User: How does a small protein grip a surface where greasy side chains lie among acidic ones and exposed backbone still needs hydrogen bonds? The target is the bacterial ribosome maturation factor RimM, and the binder has 67 residues.

Target: MSKDETISIGRITGPHGIKGEVRLLPYGPLDDAFDWSGISLKTKKGDTPCNITGVRAHKDGYLITIAGYADRNAAEGLTGTELNVKRAALPPLEENEFYTFELVGAQVVTDDGRSLGSVTGIIVTGSNDVLEVNGPNGETLIPMIEQTILKIDIANRLITVFLMEGLETGKKG

Starting binder: MDDDFKTIRVKELGGPYPFPPLGPGLEEQLEQARARFAAATDEAEREMLTGLIIAYEKVLERRRAAQ

Folding the sequences together gives this model.
């Protein structure tokens, strides 16, 4: 896996107030331990590292302050700008834990070699999470437990699964 | 089947990920999952089916909202 890979975490939707805060709409919830020190602004010339000097929760997102963008005109100029983080700046995950971006787009095959398609999302349920797979025969929702997820090969973007009876879409037992 | 399924956890990061197109059969799969849940006696199986049922409901709700 590339340490230079960048991940878009959200987009600035506009200025907030007159003190240089901007509204950030995250693409997914960020946990309380998220490290804001590895952030870049996605500009026309590529990713520009930035220094996030303040973060606070606000409605469904965050209010952030970025060094060098404190006046109103600078803050207004950031509207629409995406924030990226480098993979190398992300905290280590636990052994059986993955980021959504590592899984979305991976090819999914059954243990007997049949292709189910590719991962289009992960559904967070509060119980076990569920892998959403889309392919030519429709959607398959696969519980994310070790009995059904046999192997996750991030480098080859391949997930091998075992389908319990009654879990396949479009097939009746 | 174990009394305690080990889970694979996901932290949401990255996006946006577009909603997939509406697929056939999700309502039928939800009904089957609910029936299987009602008949299940194993705690680990019921917990797995709870997650699966919630996932079906969220996908169906998301798709209705996108119409």
């Amino acid at each position: 896996m590339s340490k230079d890979e960048t991940i878009s975490i959200g987009r600035i939707t506009g200025p907030h107030g007159i003190k240089g805060e901007v509204r950030l709409l995250p693409y997914g919830p960020l946990d309380d331990a998220f490290d804001w020190s590895g952030i870049s602004l996605k500009t026309k010339k590529g990713d520009t590292p930035c220094n996030i000097t303040g973060v606070r929760a606000h409605k469904d997102g965050y209010l952030i302050t970025i060094a060098g963008y404190a006046d109103r005109n600078a803050a207004e100029g950031l509207t629409g700008t995406e924030l990226n983080v480098k993979r190398a700046a992300l905290p280590p995950l636990e052994e059986n834990e993955f980021y959504t971006f590592e899984l979305v787009g991976a090819q999914v095959v059954t243990d007997d070699g049949r292709s189910l398609g590719s991962v289009t999302g992960i559904i967070v349920t509060g119980s076990n999470d569920v892998l959403e797979v889309n392919g030519p025969n429709g959607e398959t929702l696969i519980p994310m437990i070790e009995q059904t997820i046999l192997k996750i090969d991030i480098a080859n973007r391949l997930i091998t699964v075992f389908l319990m009876e009654g879990l396949e879409t479009g097939k009746k037992g | 089947m174990d009394d305690d399924f080990k889970t694979i956890r996901v932290k949401e990061l990255g996006g946006p990920y577009p909603f997939p197109p509406l697929g056939p059969g999700l309502e039928e799969q939800l009904e089957q999952a609910r029936a299987r849940f009602a008949a299940a006696t194993d705690e680990a199986e019921r917990e797995m089916l709870t997650g699966l049922i919630i996932a079906y409901e969220k996908v169906l709700e998301r798709r209705r909202a996108a119409q």

Reply: It has to cover the nonpolar surface while giving the polar groups partners. All structures and binding changes here are computed predictions, not measurements.

In the starting design, binder residues 6 to 13 form backbone hydrogen bonds with the target, including its Phe98, Thr100, Met144 and Glu146. The binder's second helix lies across target Ile123, Val130, Leu141 and Pro143, while its first helix reaches target Glu139 and Thr169.

User: Taking that as the current lead, what do E12Q and E28W do?

Reply: This variant scores above the start and becomes the current lead. In the loop after the binder's strand, Gln12 keeps the glutamate's contact with target Pro29 and adds a hydrogen bond to target Thr100. On the first helix, Trp28 reaches target Gly173, where Glu28 has no steady partner. Either swap could account for the gain.

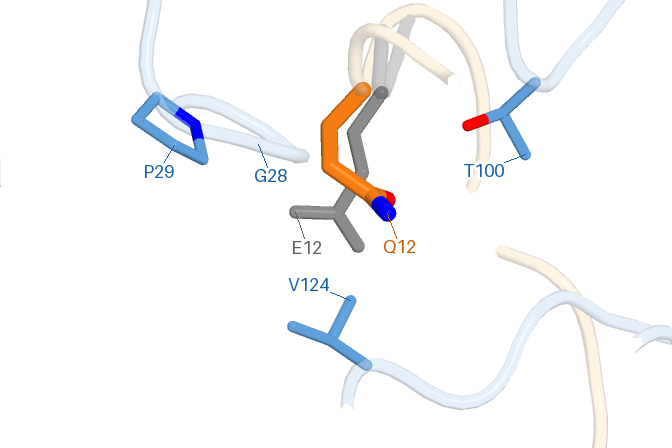
E12Q with target Pro29 and Thr100, showing the old side chain in gray, the new in orange and target residues in blue. The close-ups each come from a single predicted structure, whose polar contacts are dashed; the discussion ignores those that don't recur across predictions.

User: What about M48L, in the second helix?

Reply: It scores below the current lead. Leucine touches the same target residues as methionine, Pro143, Ile145 and Met164, so the contacts don't explain the drop. The flexible, unbranched methionine may simply fit better.

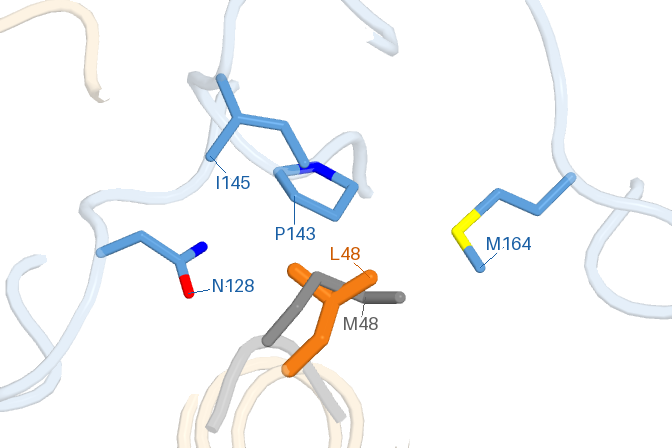
M48L beside target Pro143, Ile145 and Met164.

User: And M48S with R62K?

Reply: That also falls below the current lead. The binder shifts, and its small, polar Ser48 meets target Phe162 instead of methionine's hydrophobic partners. Binder Lys62 lies against target Gly126 and Ser127, without arginine's salt bridges to target Glu132 and Glu139. Both losses could matter.

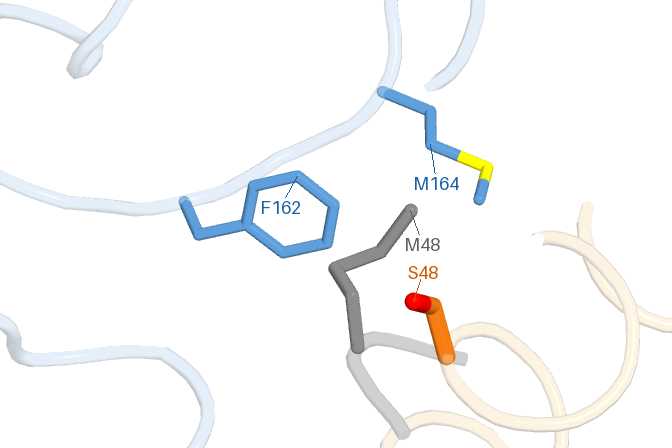
M48S near target Phe162 and Met164, with the old binder laid onto the new pose.

User: How do L13F and A55N fare?

Reply: They score far below the current lead, and the variant cannot be placed reliably. In the lead, binder Leu13 nestles among target Ile9, Leu90, Tyr99 and Phe101, and binder Ala55 faces target Ile123 and Val130. A ring may crowd the first site, or a polar amide may suit the second poorly.

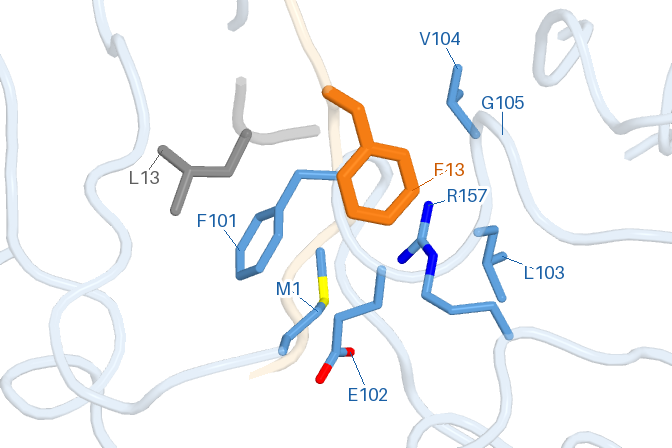
L13F near target Phe101 and Val104, with the variant laid onto the earlier design's pose.

User: What does V10I do in the strand?

Reply: The swap puts the design below the current lead. Binder Val10 touches target Thr100, Leu103, Ile122 and Met144, whereas isoleucine keeps only Ile122 and Met144. That suggests little room for an extra carbon.

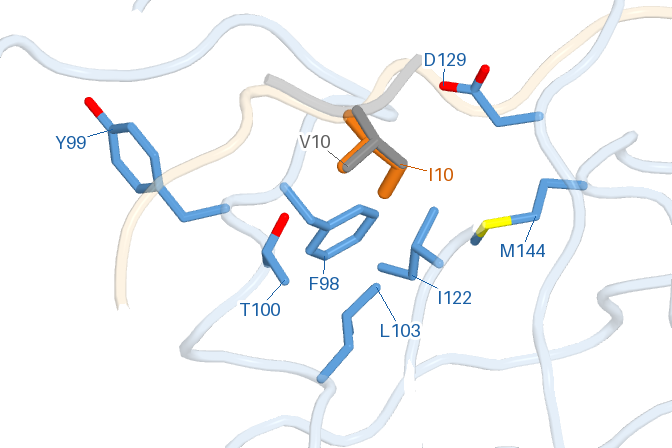
V10I among target Thr100, Leu103, Ile122 and Met144.

User: What happens with K6I and R36M?

Reply: The pair scores above the current lead, and both are carried forward. Binder Ile6 keeps lysine's backbone hydrogen bond and packing with target Glu146. On the first helix, Met36 trades arginine's hydrogen bond to the backbone of target Glu165 for contact with target Leu167. That nonpolar pairing may help, though neither swap is tested alone.

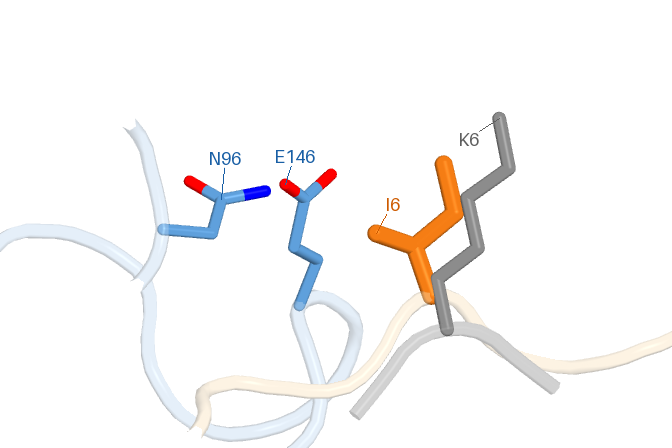
K6I beside target Asn96 and Glu146.

User: And P16M?

Reply: It scores about level with the current lead and is not kept. Binder Pro16, in a loop, rests on target Tyr27, but Met16 meets target Gln147, Phe162 and Met164 in a different binding arrangement. The tie therefore says little about methionine at the original site.

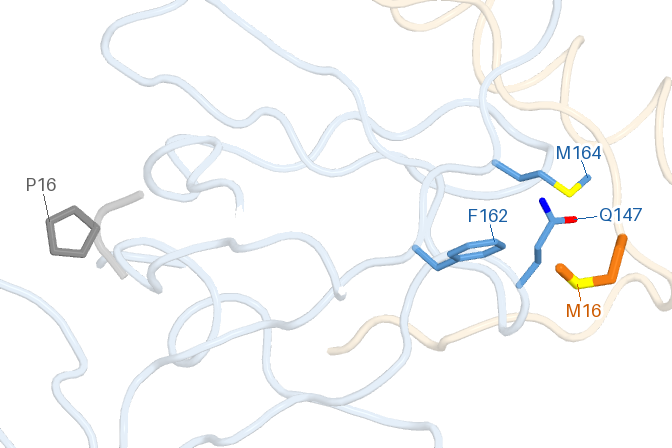
P16M near target Gln147, Phe162 and Met164, with the old binder laid onto the new pose.

User: What comes of M48Y?

Reply: This variant lands far below the current lead. Binder Met48 lies on target Pro143 and Met164, while tyrosine leaves Pro143, reaches target Gln147 and Leu167, and hydrogen-bonds to the backbone of target Phe162 and Met164. The binder shifts, and its Ile6 loses the backbone bond to target Glu146. Accommodating the ring seems to cost more than it gains.

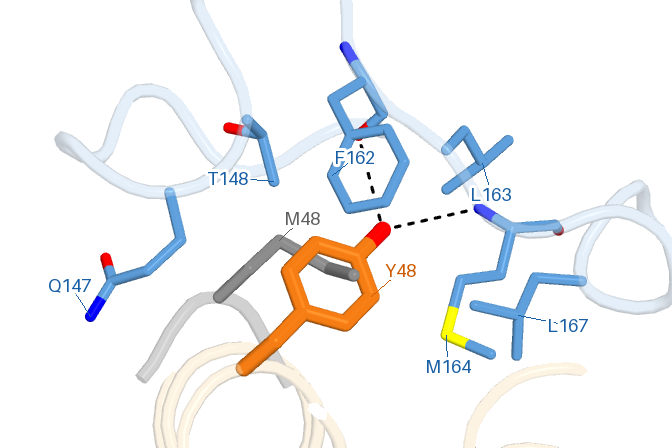
M48Y near target Phe162, Met164 and Leu167, with the old binder laid onto the new pose.

User: How about F5Y with L52A?

Reply: They score far below the current lead, with no trustworthy placement on the target. In the lead, binder Phe5 covers target Ile145 and Gln147, and binder Leu52 covers target Leu141 and Pro143. Adding a hydroxyl to the loop or stripping hydrophobic bulk from the helix could be responsible.

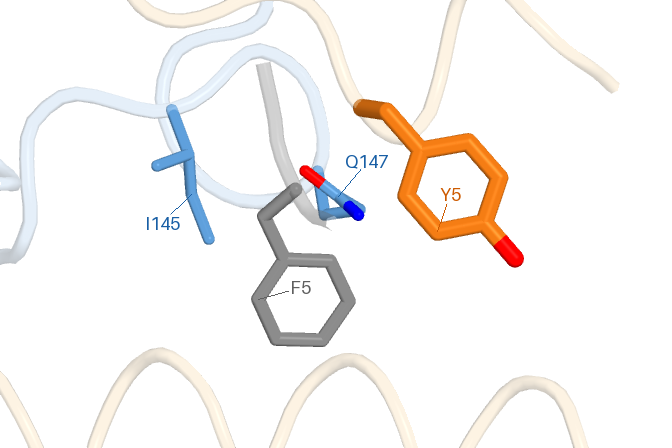
F5Y with target Ile145 and Gln147.

User: And I6Y with I8S?

Reply: Again the result is far below the current lead. Binder Ile8 sits among target residues including Phe98, Met144 and Ile149, with a backbone bond to Met144, and serine retains only Phe98. Binder Tyr6 merely grazes target Glu146, losing the backbone bond there. Together the swaps appear to loosen the loop leading into the strand.

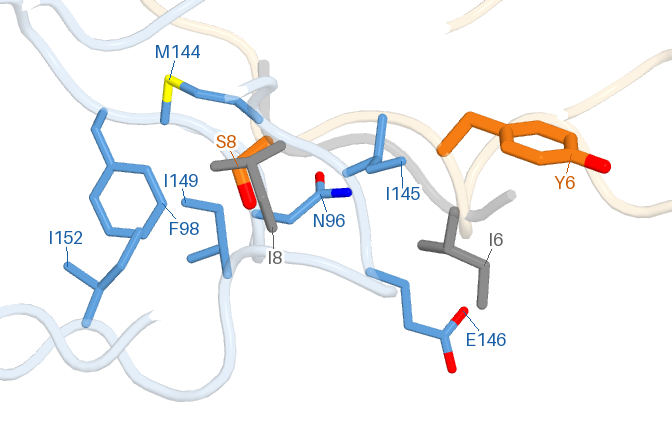
I8S and I6Y near target Phe98, Met144, Glu146 and Ile149.

User: What does G23D do?

Reply: It scores above the current lead and takes its place. Binder Gly23, in the loop before the first helix, hardly reaches target Glu139, but aspartate settles against it and hydrogen-bonds to its backbone. Although both residues are acidic, a carboxylate can accept a bond from a backbone NH. Binder Tyr17 also gains a bond to the backbone of target Phe101, and binder Pro18 meets target Thr120, suggesting a better seated loop.

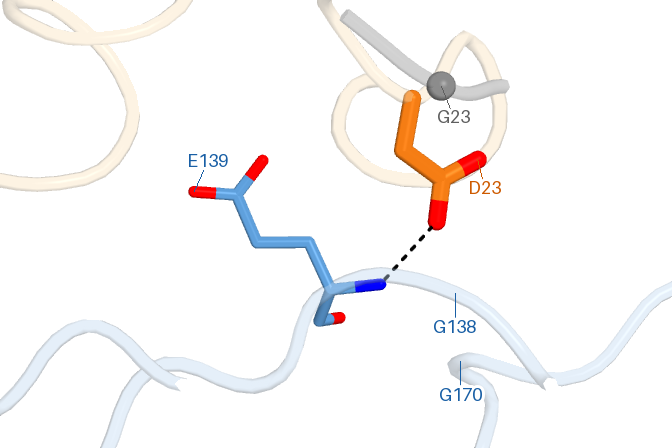
G23D beside target Gly138 and Glu139.

User: What about K11L and P21I?

Reply: Together they drop far below the current lead. In the strand, Leu11 preserves the backbone pairing but loses lysine's salt bridge to target Asp31 and its contact with target Leu93. Binder Pro21 only brushes target Glu139, and isoleucine finds no stable partner. The cost may come from the lost charge, a floppier loop, or both.

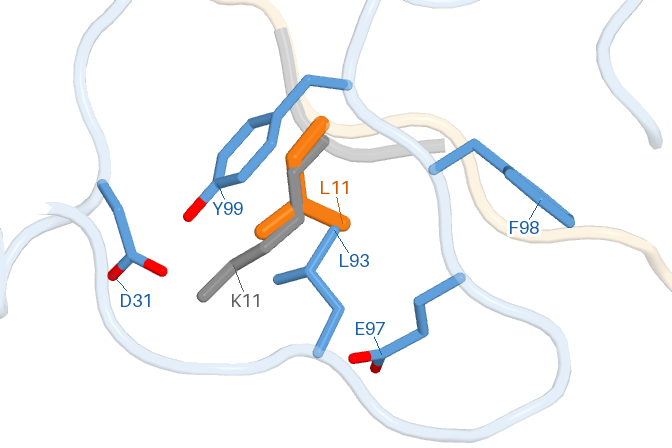
K11L with target Asp31, Leu93, Glu97 and Tyr99.

User: And L26F, in the first helix?

Reply: That swap scores far below the current lead. Phenylalanine keeps leucine's contact with target Glu139 and adds target Leu141. However, binder Tyr17 loses its bond to target Phe101, binder Pro18 leaves target Thr120, and binder Leu52 leaves target Val130. The larger ring may disturb the fit elsewhere.

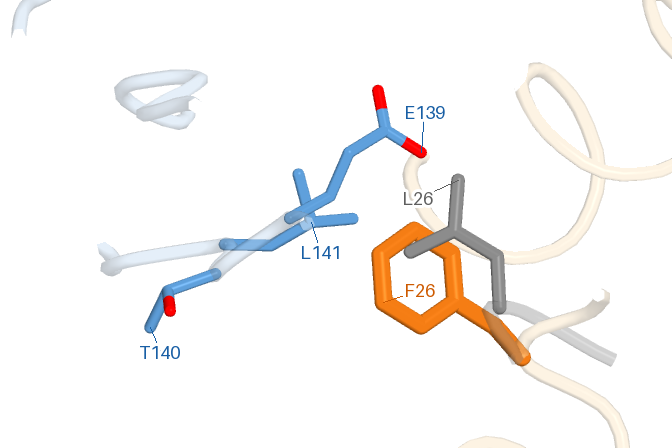
L26F beside target Glu139, Thr140 and Leu141.

User: How do R9Y and L49V compare?

Reply: They roughly match the current lead, which stays. Like arginine, binder Tyr9 pairs with the backbone of target Asn96 and Phe98 and touches target Glu97, so this position probably works mainly through its backbone. Binder Leu49 only skims target Leu167, leaving valine little to lose.

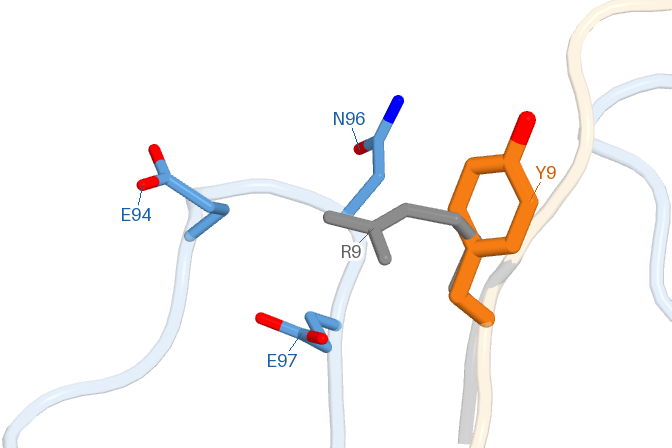
R9Y near target Glu94, Asn96 and Glu97.

User: What is the effect of I54E?

Reply: The variant scores on a par with the current lead and is set aside. On the second helix, glutamate keeps isoleucine's contact with target Thr125 and adds a hydrogen bond to the backbone of target Gly126. The cost of taking water from the carboxylate may offset that bond.

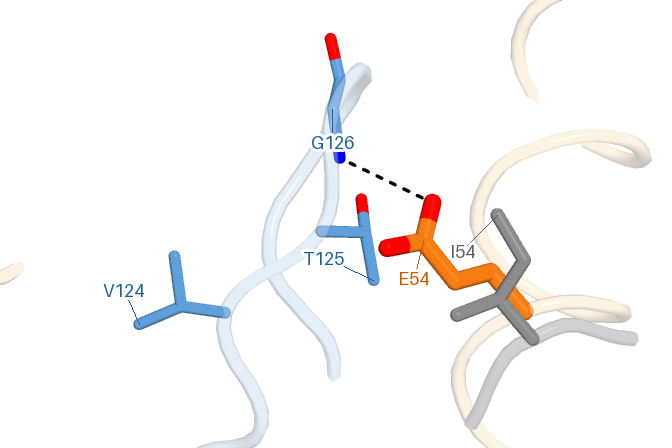
I54E beside target Thr125 and Gly126.

User: What if L26F comes with P16K?

Reply: The combination scores far below the current lead. The binder sits differently, with its Phe26 again adding target Leu141 to the Glu139 contact, and its Lys16 finding nothing to replace proline's contact with target Tyr27. Since L26F alone causes a large drop, lysine's share is unclear.

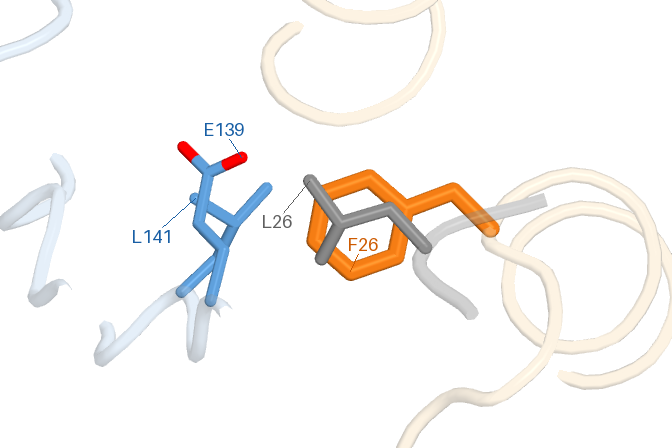
L26F with target Glu139 and Leu141.

User: And I54M?

Reply: It comes out about even with the current lead, so isoleucine stays. Methionine rests on target Thr125 just as isoleucine and glutamate do, which suggests a tolerant position.

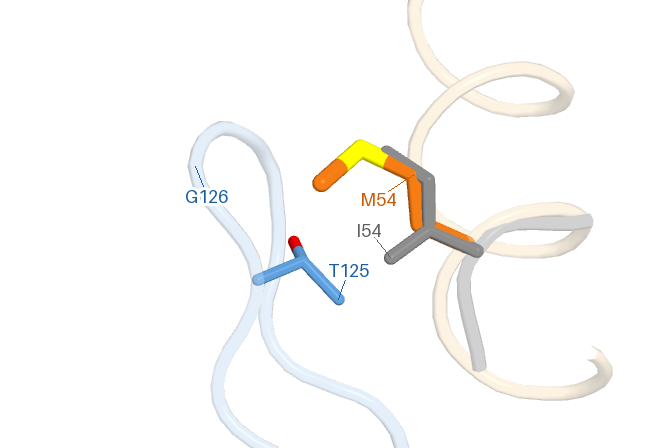
I54M near target Thr125 and Gly126.

User: What do P20V and D23E do?

Reply: They leave the design far below the current lead. Binder Pro20 lies against target Thr120 and Asn134, while valine scarcely reaches Thr120. Binder Glu23 loses aspartate's hold on target Glu139, and binder Tyr17 and Pro18 lose contacts too. The loop may depend on proline's shape, aspartate's shorter reach, or both.

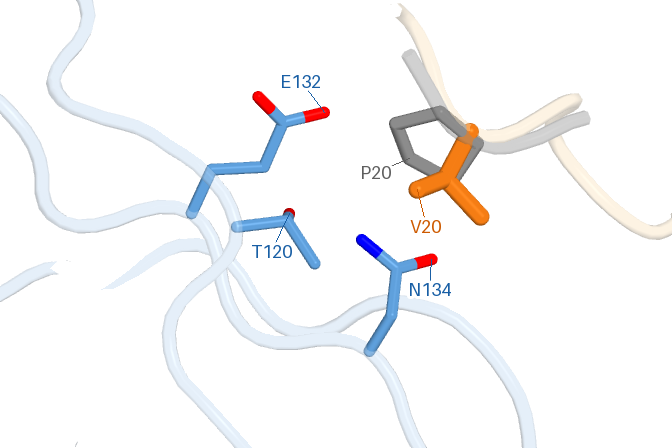
P20V near target Thr120, Glu132 and Asn134.

User: How does T7Q fare?

Reply: It scores much the same as the current lead and is not adopted. Binder Thr7 lightly brushes target Asn128 and nearby residues, and glutamine makes fuller contact with Asn128 without evident benefit.

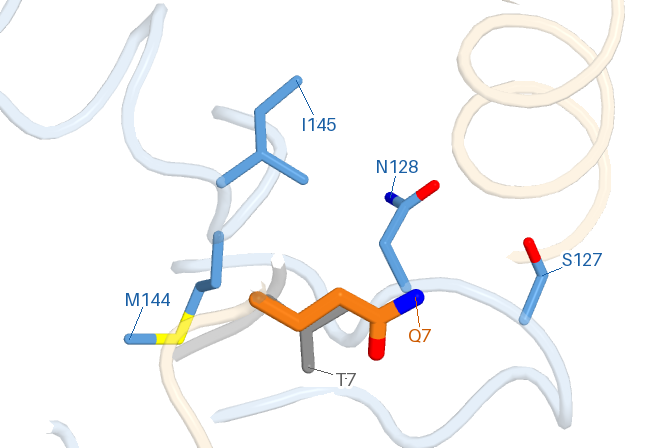
T7Q beside target Asn128, Met144 and Ile145.

User: Which design is best overall?

Reply: The variant carrying K6I, E12Q, G23D, E28W and R36M scores far above the start, and its interface is predicted with confidence.

Its sequence is: MDDDFITIRVKQLGGPYPFPPLDPGLEWQLEQARAMFAAATDEAEREMLTGLIIAYEKVLERRRAAQ

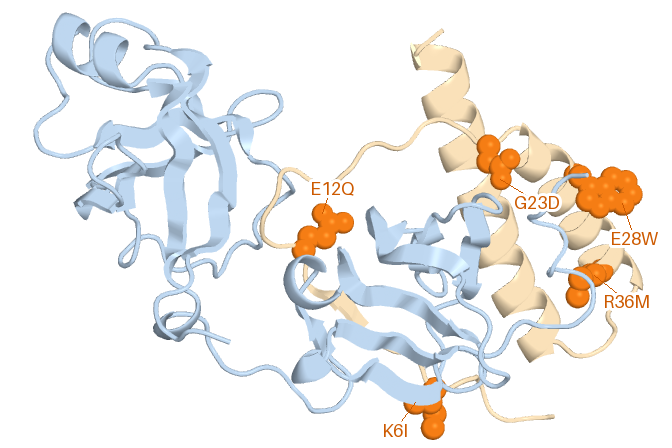
The final complex, with the target pale blue, the binder pale orange and side chains that differ from the start as orange spheres.

User: So what does this target want from a binder?

Reply: The predictions favor an extended segment that pairs with the backbone of target Asn96, Phe98, Thr100, Met144 and Glu146. Along it, binder Phe5, Ile8, Val10 and Leu13 supply hydrophobic side chains, and Lys11 offers a positive charge to target Asp31. In the following loop, they favor aspartate at binder position 23 for the backbone of target Glu139, the only gain traced to a single swap, with Tyr17 and the nearby prolines retained.

On the binder's helices, the favored pattern is leucine at 26, flexible methionine at 48, and Leu52 and a small Ala55 over the target's hydrophobic patch, with Arg62 pairing with target Glu132. Several of these preferences rest on paired swaps and are less certain. Binder positions 7, 9, 49 and 54 tolerate the changes tried.

The predictions argue against extra bulk at binder position 10, aromatic rings at 26 or 48, and combinations that shrink hydrophobic anchors or remove salt bridges. A new contact seems to help predicted binding only when the backbone pairing and loop stay in place.